Target, diguanylate cyclase from Exilibacterium tricleocarpae (the sequence may be one domain of it): MNQESIANTMKTPSASAALSNRRGFILLSQHAFGLCKRHKDQASMIYLNLEDRKTAAAFAQLLGGNFRASDVVGQLAENEFAVFLSHADQVSADISLRRFANLVADYNESSGGQSPLTYRADIERVDFNHHQSIDDLLRRPAL

Starting binder, a nanobody numbered sequentially along the chain: EVQLVESGGGVVQPGGSLRLSCVASRIPVGLIHMAWYRQTPGNQRDWLATIMINGDTIYADSVKGRFTVSRDNAKNTVYLQMNSLRPEDTALYYCRDAGIDYWGQGTLVTVSS

Structure prediction before any mutation:
Amino acid sequence: MNQESIANTMKTPSASAALSNRRGFILLSQHAFGLCKRHKDQASMIYLNLEDRKTAAAFAQLLGGNFRASDVVGQLAENEFAVFLSHADQVSADISLRRFANLVADYNESSGGQSPLTYRADIERVDFNHHQSIDDLLRRPAL
Amino acid sequence: EVQLVESGGGVVQPGGSLRLSCVASRIPVGLIHMAWYRQTPGNQRDWLATIMINGDTIYADSVKGRFTVSRDNAKNTVYLQMNSLRPEDTALYYCRDAGIDYWGQGTLVTVSS
């Protein structure tokens, strides 16, 4: 399997800018986690849970568009999403999440109220004294 | 203090075209979502289109196929290309940074015979 093949198996099918699936998210974010730990950098995780799984494709598009190419954005299940932010404390992550909320509000207004994107979100600052891997961050209770 | 300045509005006949500009200061347009809205007297602002940080675009159904949003990072400017204009497109047009609750002065578009 060549590098293009491997990259494709780490992402959802690509009708649009595809998010990483669970396996790809863990792989990419674990790499970023290790770099942040080595360089004593700030990092944060954003957790998002979508209420209506039927809206997942639109939600994924907006989520992927809200973050930079250097951020790791994943769809962990039909209605579960996560973002690993390098170089971000909780304040920076909160600003990013508010920006996303405004994007969702505009989207919901424009769709005439049909199939609105409704979700819950939370932020956790990475604490390298307590978090040893991305798996530690992903074991948190559901929102 | 982010400032957004809209321009490019004017009077155009039905079927005509205009290109609106939104020039941002103090923040690179590639680091924010830029969105276009319009407002007629007595009505709420309607969202039209957004260009996201990654360059992807989304459009309201009312303008899909007629309006195109684009971005020029070197000029720190976002554009709204409006084609096939109709009288109902007559409005005051605004651009907005979705991360900040700020509205500029807008630029007026009048579509009239």
């Amino acid at each position: 399997m060549n590098q293009e093949s491997i990259a494709n198996t780490m992402k959802t099918p690509s009708a649009s800018a595809a998010l990483s699936n669970r396996r790809g998210f863990i792989l990419l974010s674990q790499h970023a986690f290790g770099l942040c730990k080595r360089h004593k950098d700030q990092a944060s995780m954003i957790y998002l849970n979508l209420e209506d799984r039927k809206t997942a494709a639109a939600f994924a598009q907006l989520l992927g568009g809200n973050f930079r190419a250097s951020d790791v954005v994943g769809q962990l299940a039909e209605n579960e999403f996560a973002v690993f932010l390098s170089h971000a404390d909780q304040v920076s992550a909160d600003i990013s999440l508010r920006r996303f909320a405004n994007l969702v509000a505009d989207y919901n207004e424009s769709s005439g109220g049909q199939s609105p994107l409704t979700y819950r979100a939370d932020i956790e600052r990475v604490d390298f004294n307590h978090h040893q891997s991305i798996d530690d961050l992903l074991r948190r209770p559901a929102l | 203090e982010v400032q957004l300045v809209e321009s490019g509005g004017g009077v155009v006949q039905p079927g005509g075209s205009l290109r609106l500009s939104c020039v941002a200061s103090r923040i690179p347009v590639g680091l924010i979502h830029m969105a276009w809205y319009r407002q007629t007297p007595g009505n709420q602002r309607d969202w039209l289109a957004t260009i996201m940080i990654n360059g992807d675009t989304i459009y309201a159904d009312s303008v899909k196929g007629r309006f195109t949003v684009s971005r020029d990072n070197a000029k720190n400017t976002v554009y709204l290309q409006m084609n096939s204009l109709r009288p109902e497109d007559t409005a005051l047009y605004y651009c907005r940074d979705a991360g900040i609750d700020y509205w500029g002065q807008g630029t007026l578009v009048t579509v009239s015979s």

Nothing here was tested at the bench: the structures and the effects on binding are all computed by a model.

## Trial 1: I53→M

The swap is at position 53 in CDR2 of the binder. In the starting design, I53 pairs backbone to backbone with G65, a glycine in a helix of the target. Methionine is also hydrophobic, but longer and more flexible.

Computed binding hardly changes, so the starting design stays the running best. M53 keeps the backbone H-bond to G65 and adds packing against the target's N66. That extra contact brings no predicted gain, perhaps because a flexible hydrophobic chain wins little from a polar asparagine.

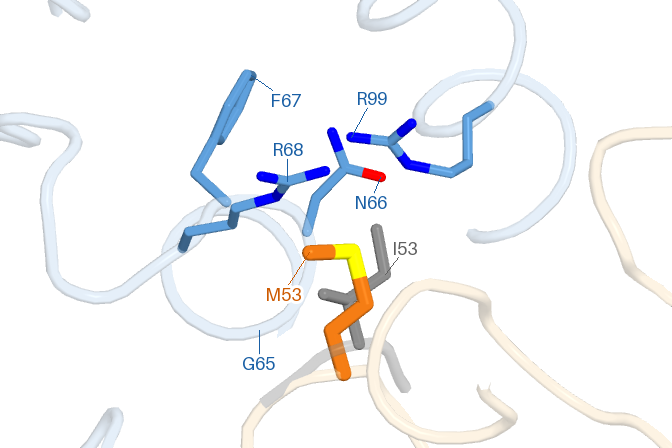
Close-up of I53→M near target residues G65, N66 and R99, with the old side chain in gray, the new one in orange and the target in blue. Each close-up shows one of several predicted models, with close polar atoms joined by dashes; the text goes by what most predictions agree on, which may be fewer bonds.

## Trial 2: A98→R

A98 lies in CDR3 of the binder, where its backbone makes an H-bond to N102 on a target helix. The swap puts a long, positively charged side chain in place of a methyl group.

The variant is predicted to bind far worse, and the starting design is kept. The model finds no dependable placement for R98, so there are no new contacts to read. The likely problem is size and charge: arginine needs much more room than alanine, and the target already has a positive residue, R99, in this area.

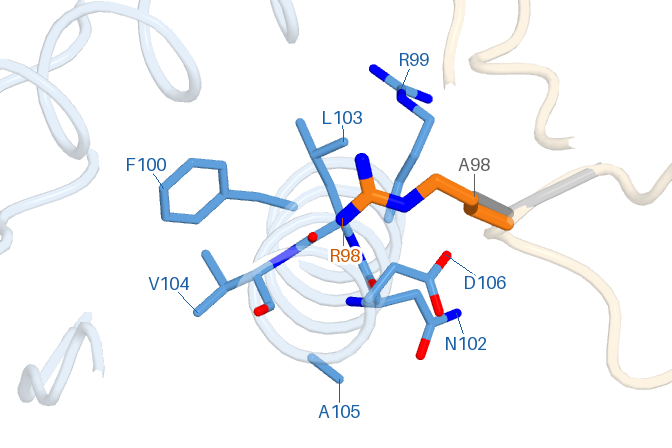
Close-up of A98→R, with the variant laid onto the earlier design's pose, near target residues R99, N102 and L103.

## Trial 3: H33→W and I53→N

Two binder positions change together. H33, in CDR1, makes an H-bond to the target's N66 and packs against N66, R99 and L103. I53, in CDR2, holds its backbone pairing with G65. The swaps bring a large aromatic to 33 and a small polar side chain to 53.

Computed binding goes down by a large margin, and the running best is unchanged. Neither new residue is placed with any certainty. Tryptophan may simply be too bulky for the space histidine fills, but the two swaps were not separated, so either or both could be responsible.

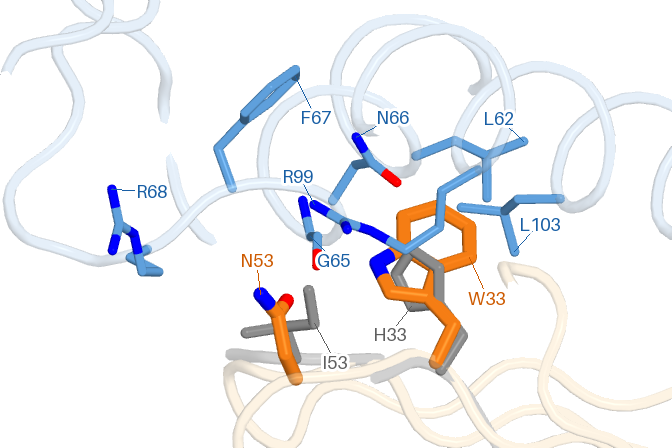
Close-up of H33→W and I53→N, with the variant laid onto the earlier design's pose, near target residues G65, N66, R99 and L103.

## Trial 4: L31→Y and I32→Y

These neighbors sit in CDR1 of the binder. In the running best, neither L31 nor I32 keeps a steady contact with the target. Both swaps replace an aliphatic side chain with a larger aromatic one that carries a hydroxyl.

The double variant is predicted to bind better, and it becomes the running best. Y31 now packs against R68, in a target loop, and Y32 against R99, on a helix. A plausible reason is that tyrosine's flat ring suits the long, positively charged arginine side chains better than leucine or isoleucine does. How the gain divides between the two tyrosines is unknown.

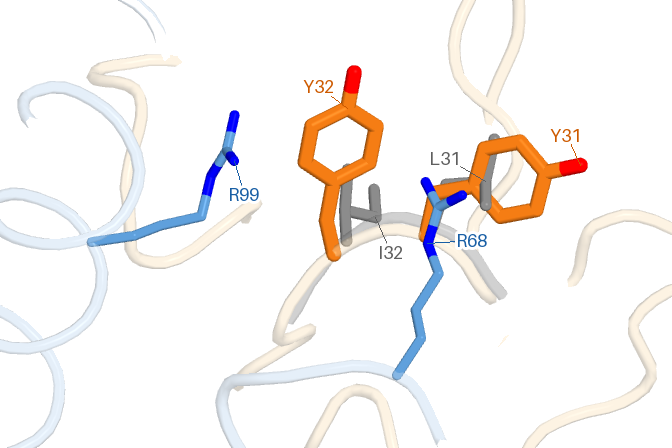
Close-up of L31→Y and I32→Y, with the old binder laid onto the new pose, near target residues R68 and R99.

## Trial 5: D56→Q

D56 is in CDR2 of the binder, where it makes only marginal contact with the target's S16 and Q61. Glutamine is slightly longer and carries no charge, though it remains polar.

The swap leaves computed binding about where it was, and the double-tyrosine design remains the running best. Q56 packs against S16, while elsewhere the backbone H-bond from A98 to N102 disappears. One small contact gained and one lost may roughly cancel.

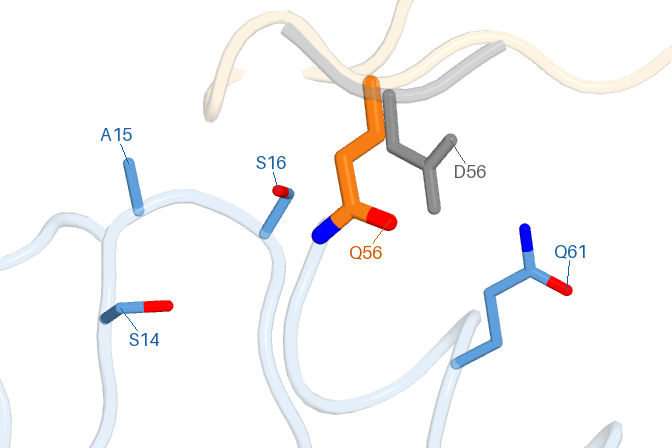
Close-up of D56→Q near target residues S16 and Q61.

## Trial 6: G99→D

G99 sits in CDR3 of the binder, close to the target's R99 and N102 but with little hold on either. The swap gives this position a side chain, and a negatively charged one.

This variant is predicted to bind better, and it replaces the running best. D99 packs against the target's R99 and makes an H-bond to N102. In CDR2, the backbone of T57 gains an H-bond to Q61, while A98 loses its backbone bond to N102. The likely benefit is a negative group set beside a positive arginine, with a polar asparagine also within reach.

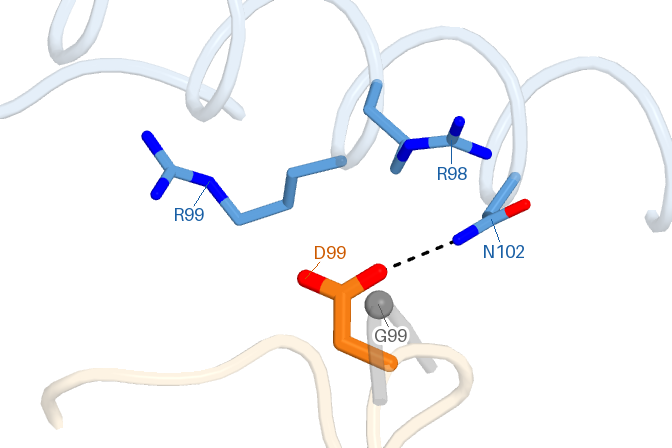
Close-up of G99→D near target residues R98, R99 and N102.

## Trial 7: I58→L

I58, in CDR2 of the binder, packs against L62 on a target helix. Leucine has the same number of atoms and the same greasy character; only the branching differs.

Even so, computed binding falls far below that of the running best, which is retained. L58 still packs against L62, but D56 nearby loses its H-bond to Q61. The contacts only partly account for so large a drop; the change in side-chain shape may disturb how CDR2 sits.

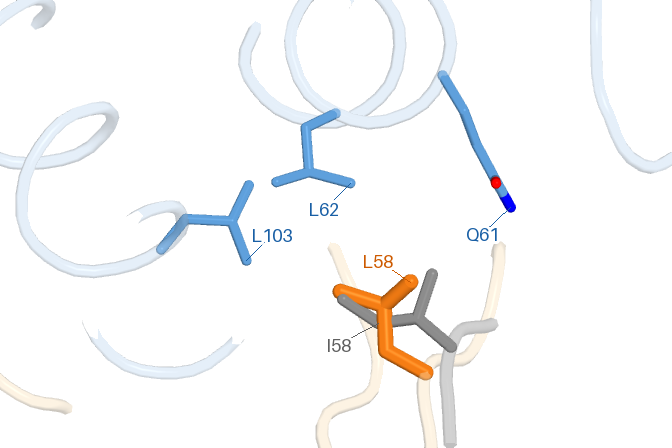
Close-up of I58→L near target residues Q61, L62 and L103.

## Trial 8: I58→W

The same position is changed again, still from an isoleucine packed on the target's L62. This time the replacement is a much larger aromatic.

The model expects far worse binding, and I58 stays. It offers no trustworthy position for W58. The simplest inference is crowding, since tryptophan needs far more space than isoleucine.

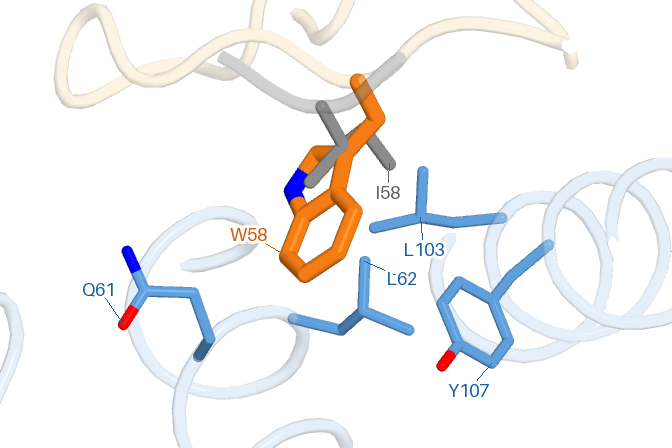
Close-up of I58→W near target residues Q61, L62, L103 and Y107.

## Trial 9: I53→P and T57→A

Both positions are in CDR2 of the binder. I53 pairs through its backbone with G65 and packs against the target's R99, while T57 uses its backbone for an H-bond to Q61. The swaps introduce a rigid proline at 53 and a small alanine at 57.

Computed binding drops sharply, and the running best carries on. Neither P53 nor A57 gets a reliable placement. Proline has no backbone N–H to give, so it is poorly suited to a position that pairs through its backbone. Still, nothing here isolates it from the change at 57.

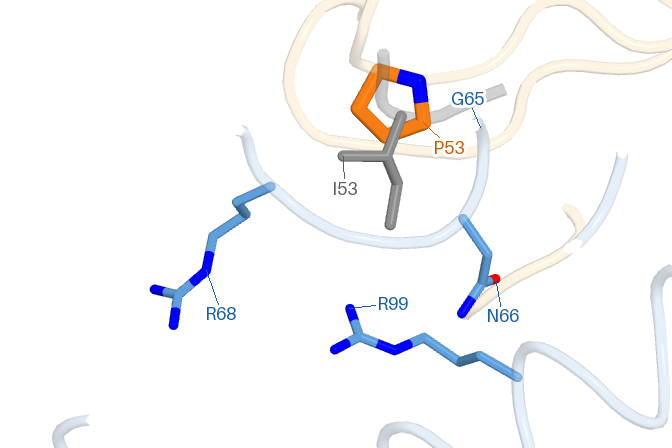
Close-up of I53→P, one of the two swaps in this trial, near target residues G65, N66 and R99.

## Trial 10: H33→D

H33 in the binder's CDR1 still makes its H-bond to N66 and packs against N66, R99 and L103 of the target. Aspartate is smaller and negatively charged.

It is predicted to bind far worse, so histidine is kept. No settled pose emerges for D33. A full negative charge may be costly next to the hydrophobic L103, and the positive R99 nearby evidently does not make up for it in the model.

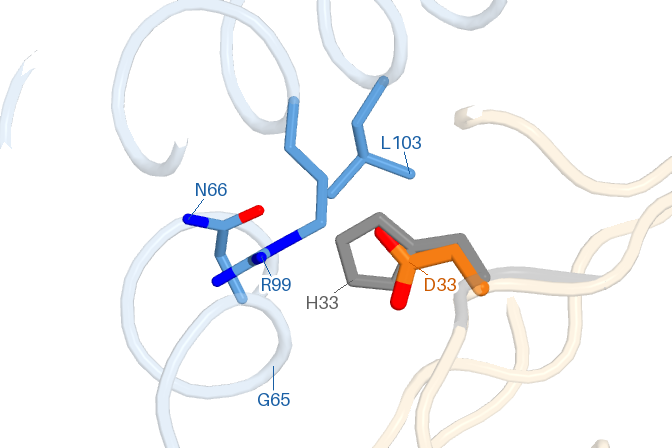
Close-up of H33→D, with the variant laid onto the earlier design's pose, near target residues N66, R99 and L103.

## Trial 11: H33→N

The starting point is again H33, with its H-bond to N66 and its packing against N66, R99 and L103. Asparagine is close to aspartate in size, but it is neutral.

Computed binding goes up by a wide margin, and N33 enters the running best. The new side chain keeps the H-bond to N66 and the packing against R99 and L103. Around it, T50 now packs against L103 and I53 against N66. A compact, uncharged polar group probably preserves the key bond while letting its neighbors in CDR2 settle closer.

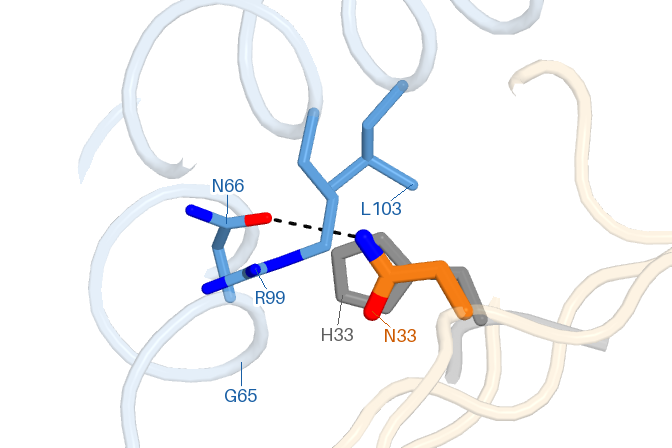
Close-up of H33→N near target residues G65, N66, R99 and L103.

## Trial 12: T50→D

T50, in CDR2 of the binder, packs against L103 on the target. The swap exchanges a small, neutral side chain for a charged one of similar size.

The result is a far worse computed affinity, and T50 remains. D50 has no pose that can be relied on. Since the two side chains are similar in size, the likelier fault is charge: aspartate loses its favorable contact with water when pressed against a leucine.

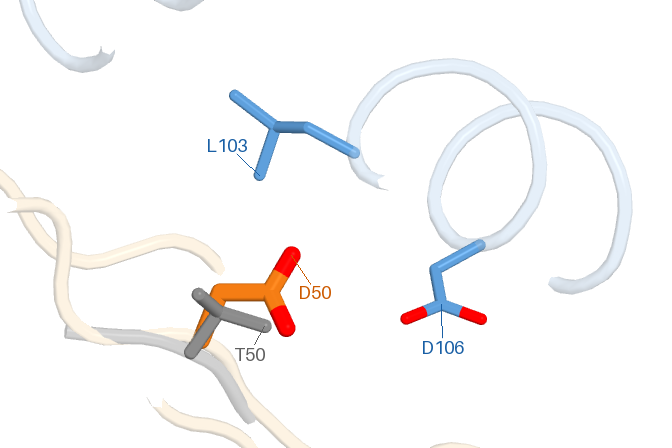
Close-up of T50→D, with the variant laid onto the earlier design's pose, near target residues L103 and D106.

## Trial 13: T50→D and D56→W

The change at 50 returns, joined by one at 56. In the running best, T50 packs against the target's L103 and D56 makes an H-bond to Q61. Tryptophan at 56 is large, aromatic and uncharged.

The pair is predicted to bind far worse and is not carried forward. Neither residue is placed convincingly. T50→D is already damaging alone in the model, so this trial says little about W56 beyond its failure to rescue the design.

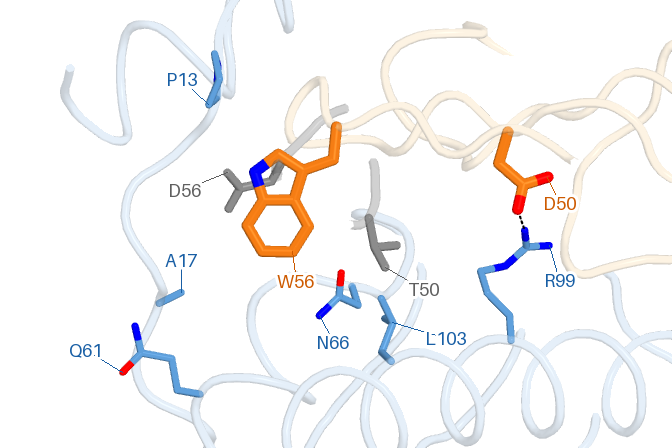
Close-up of D56→W and T50→D near target residues Q61, N66, R99 and L103.

## Trial 14: D56→Y and I58→M

Both swaps fall in CDR2. D56 makes its H-bond to the target's Q61, and I58 packs against L62. Tyrosine is much larger than aspartate, and methionine is more flexible than isoleucine.

Computed binding again goes far down, and the running best holds. The binder shifts on the target: Y56 packs against A15, and M58 reaches L62, L103 and Y107. More hydrophobic contact at 58 does not help overall, perhaps because the H-bond from D56 to Q61 is given up. The two effects cannot be told apart.

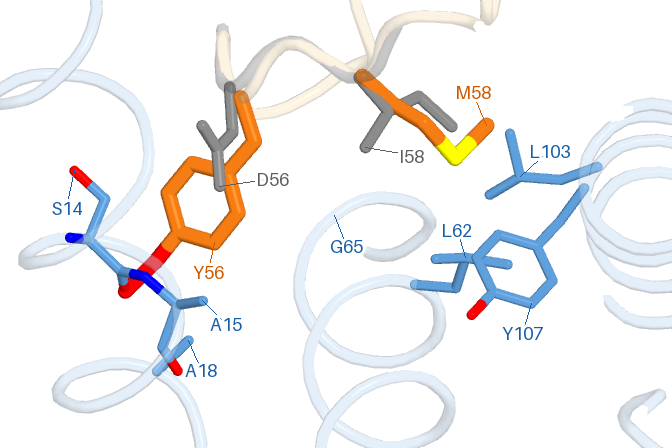
Close-up of D56→Y and I58→M, with the old binder laid onto the new pose, near target residues A15, L62, L103 and Y107.

## Trial 15: N33→E

N33, in CDR1 of the binder, makes an H-bond to N66 and packs against R99 and L103. Glutamate is longer and negatively charged.

The variant is predicted to bind far worse, and N33 stays in place. E33 has no clear position in the model. Charge is the likely obstacle, as it may be for aspartate at this position, and the added length could make the fit harder still.

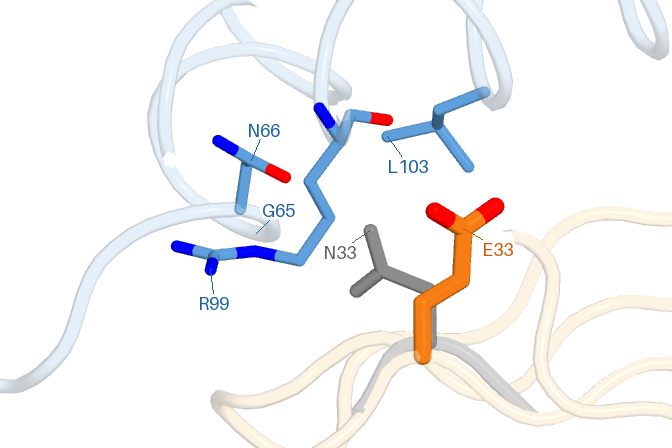
Close-up of N33→E, with the variant laid onto the earlier design's pose, near target residues N66, R99 and L103.

## Final design

The overall best is the design from trial 11, which carries L31→Y, I32→Y, G99→D and H33→N. It is predicted to bind far better than the starting design: EVQLVESGGGVVQPGGSLRLSCVASRIPVGYYNMAWYRQTPGNQRDWLATIMINGDTIYADSVKGRFTVSRDNAKNTVYLQMNSLRPEDTALYYCRDADIDYWGQGTLVTVSS

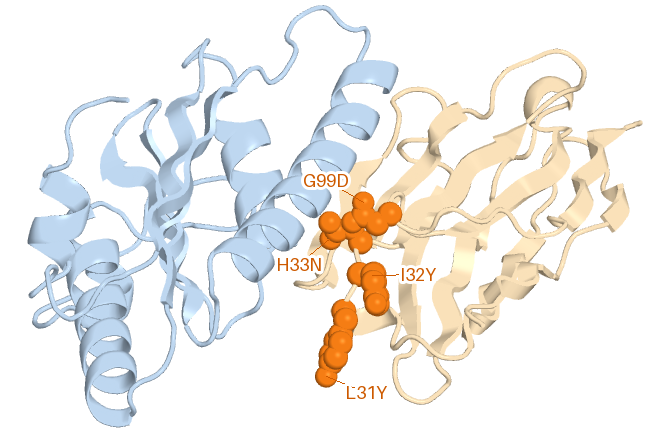
The whole final complex, with the target in pale blue, the binder in pale orange and the side chains that differ from the start as orange spheres.

## What this target wants from a binder

The predictions favor a binder that lays CDR2 along the target's Q61–N66 stretch and uses CDR1 and CDR3 to hold the helix carrying R99, N102 and L103.

Position 33 is the most sensitive to chemistry. It favors a small, neutral side chain that can H-bond to N66; histidine is workable, asparagine much better, and aspartate and glutamate are best avoided. Tryptophan also fares badly there, though only alongside a change at 53.

In CDR2, position 50 favors a small, uncharged residue against L103. Position 53 needs a free backbone to pair with G65: isoleucine and methionine serve about equally, while proline and asparagine appear only in failed pairs. Position 58 favors isoleucine on L62, and even leucine is costly. Aspartate at 56 is worth keeping for its H-bond to Q61 in the final design, although glutamine was neutral in an earlier background.

In CDR3, position 98 favors a small residue over arginine. Its backbone bond to N102 seems dispensable, since a better design lost it. Aspartate at 99 suits the neighboring R99 and N102.

Tyrosines at 31 and 32 are favored as a pair, but their separate worth is untested, and their arginine contacts are not among the main ones in the final model. Y37 and W47, in the framework, contact D106 throughout and were never varied, so their importance is only presumed.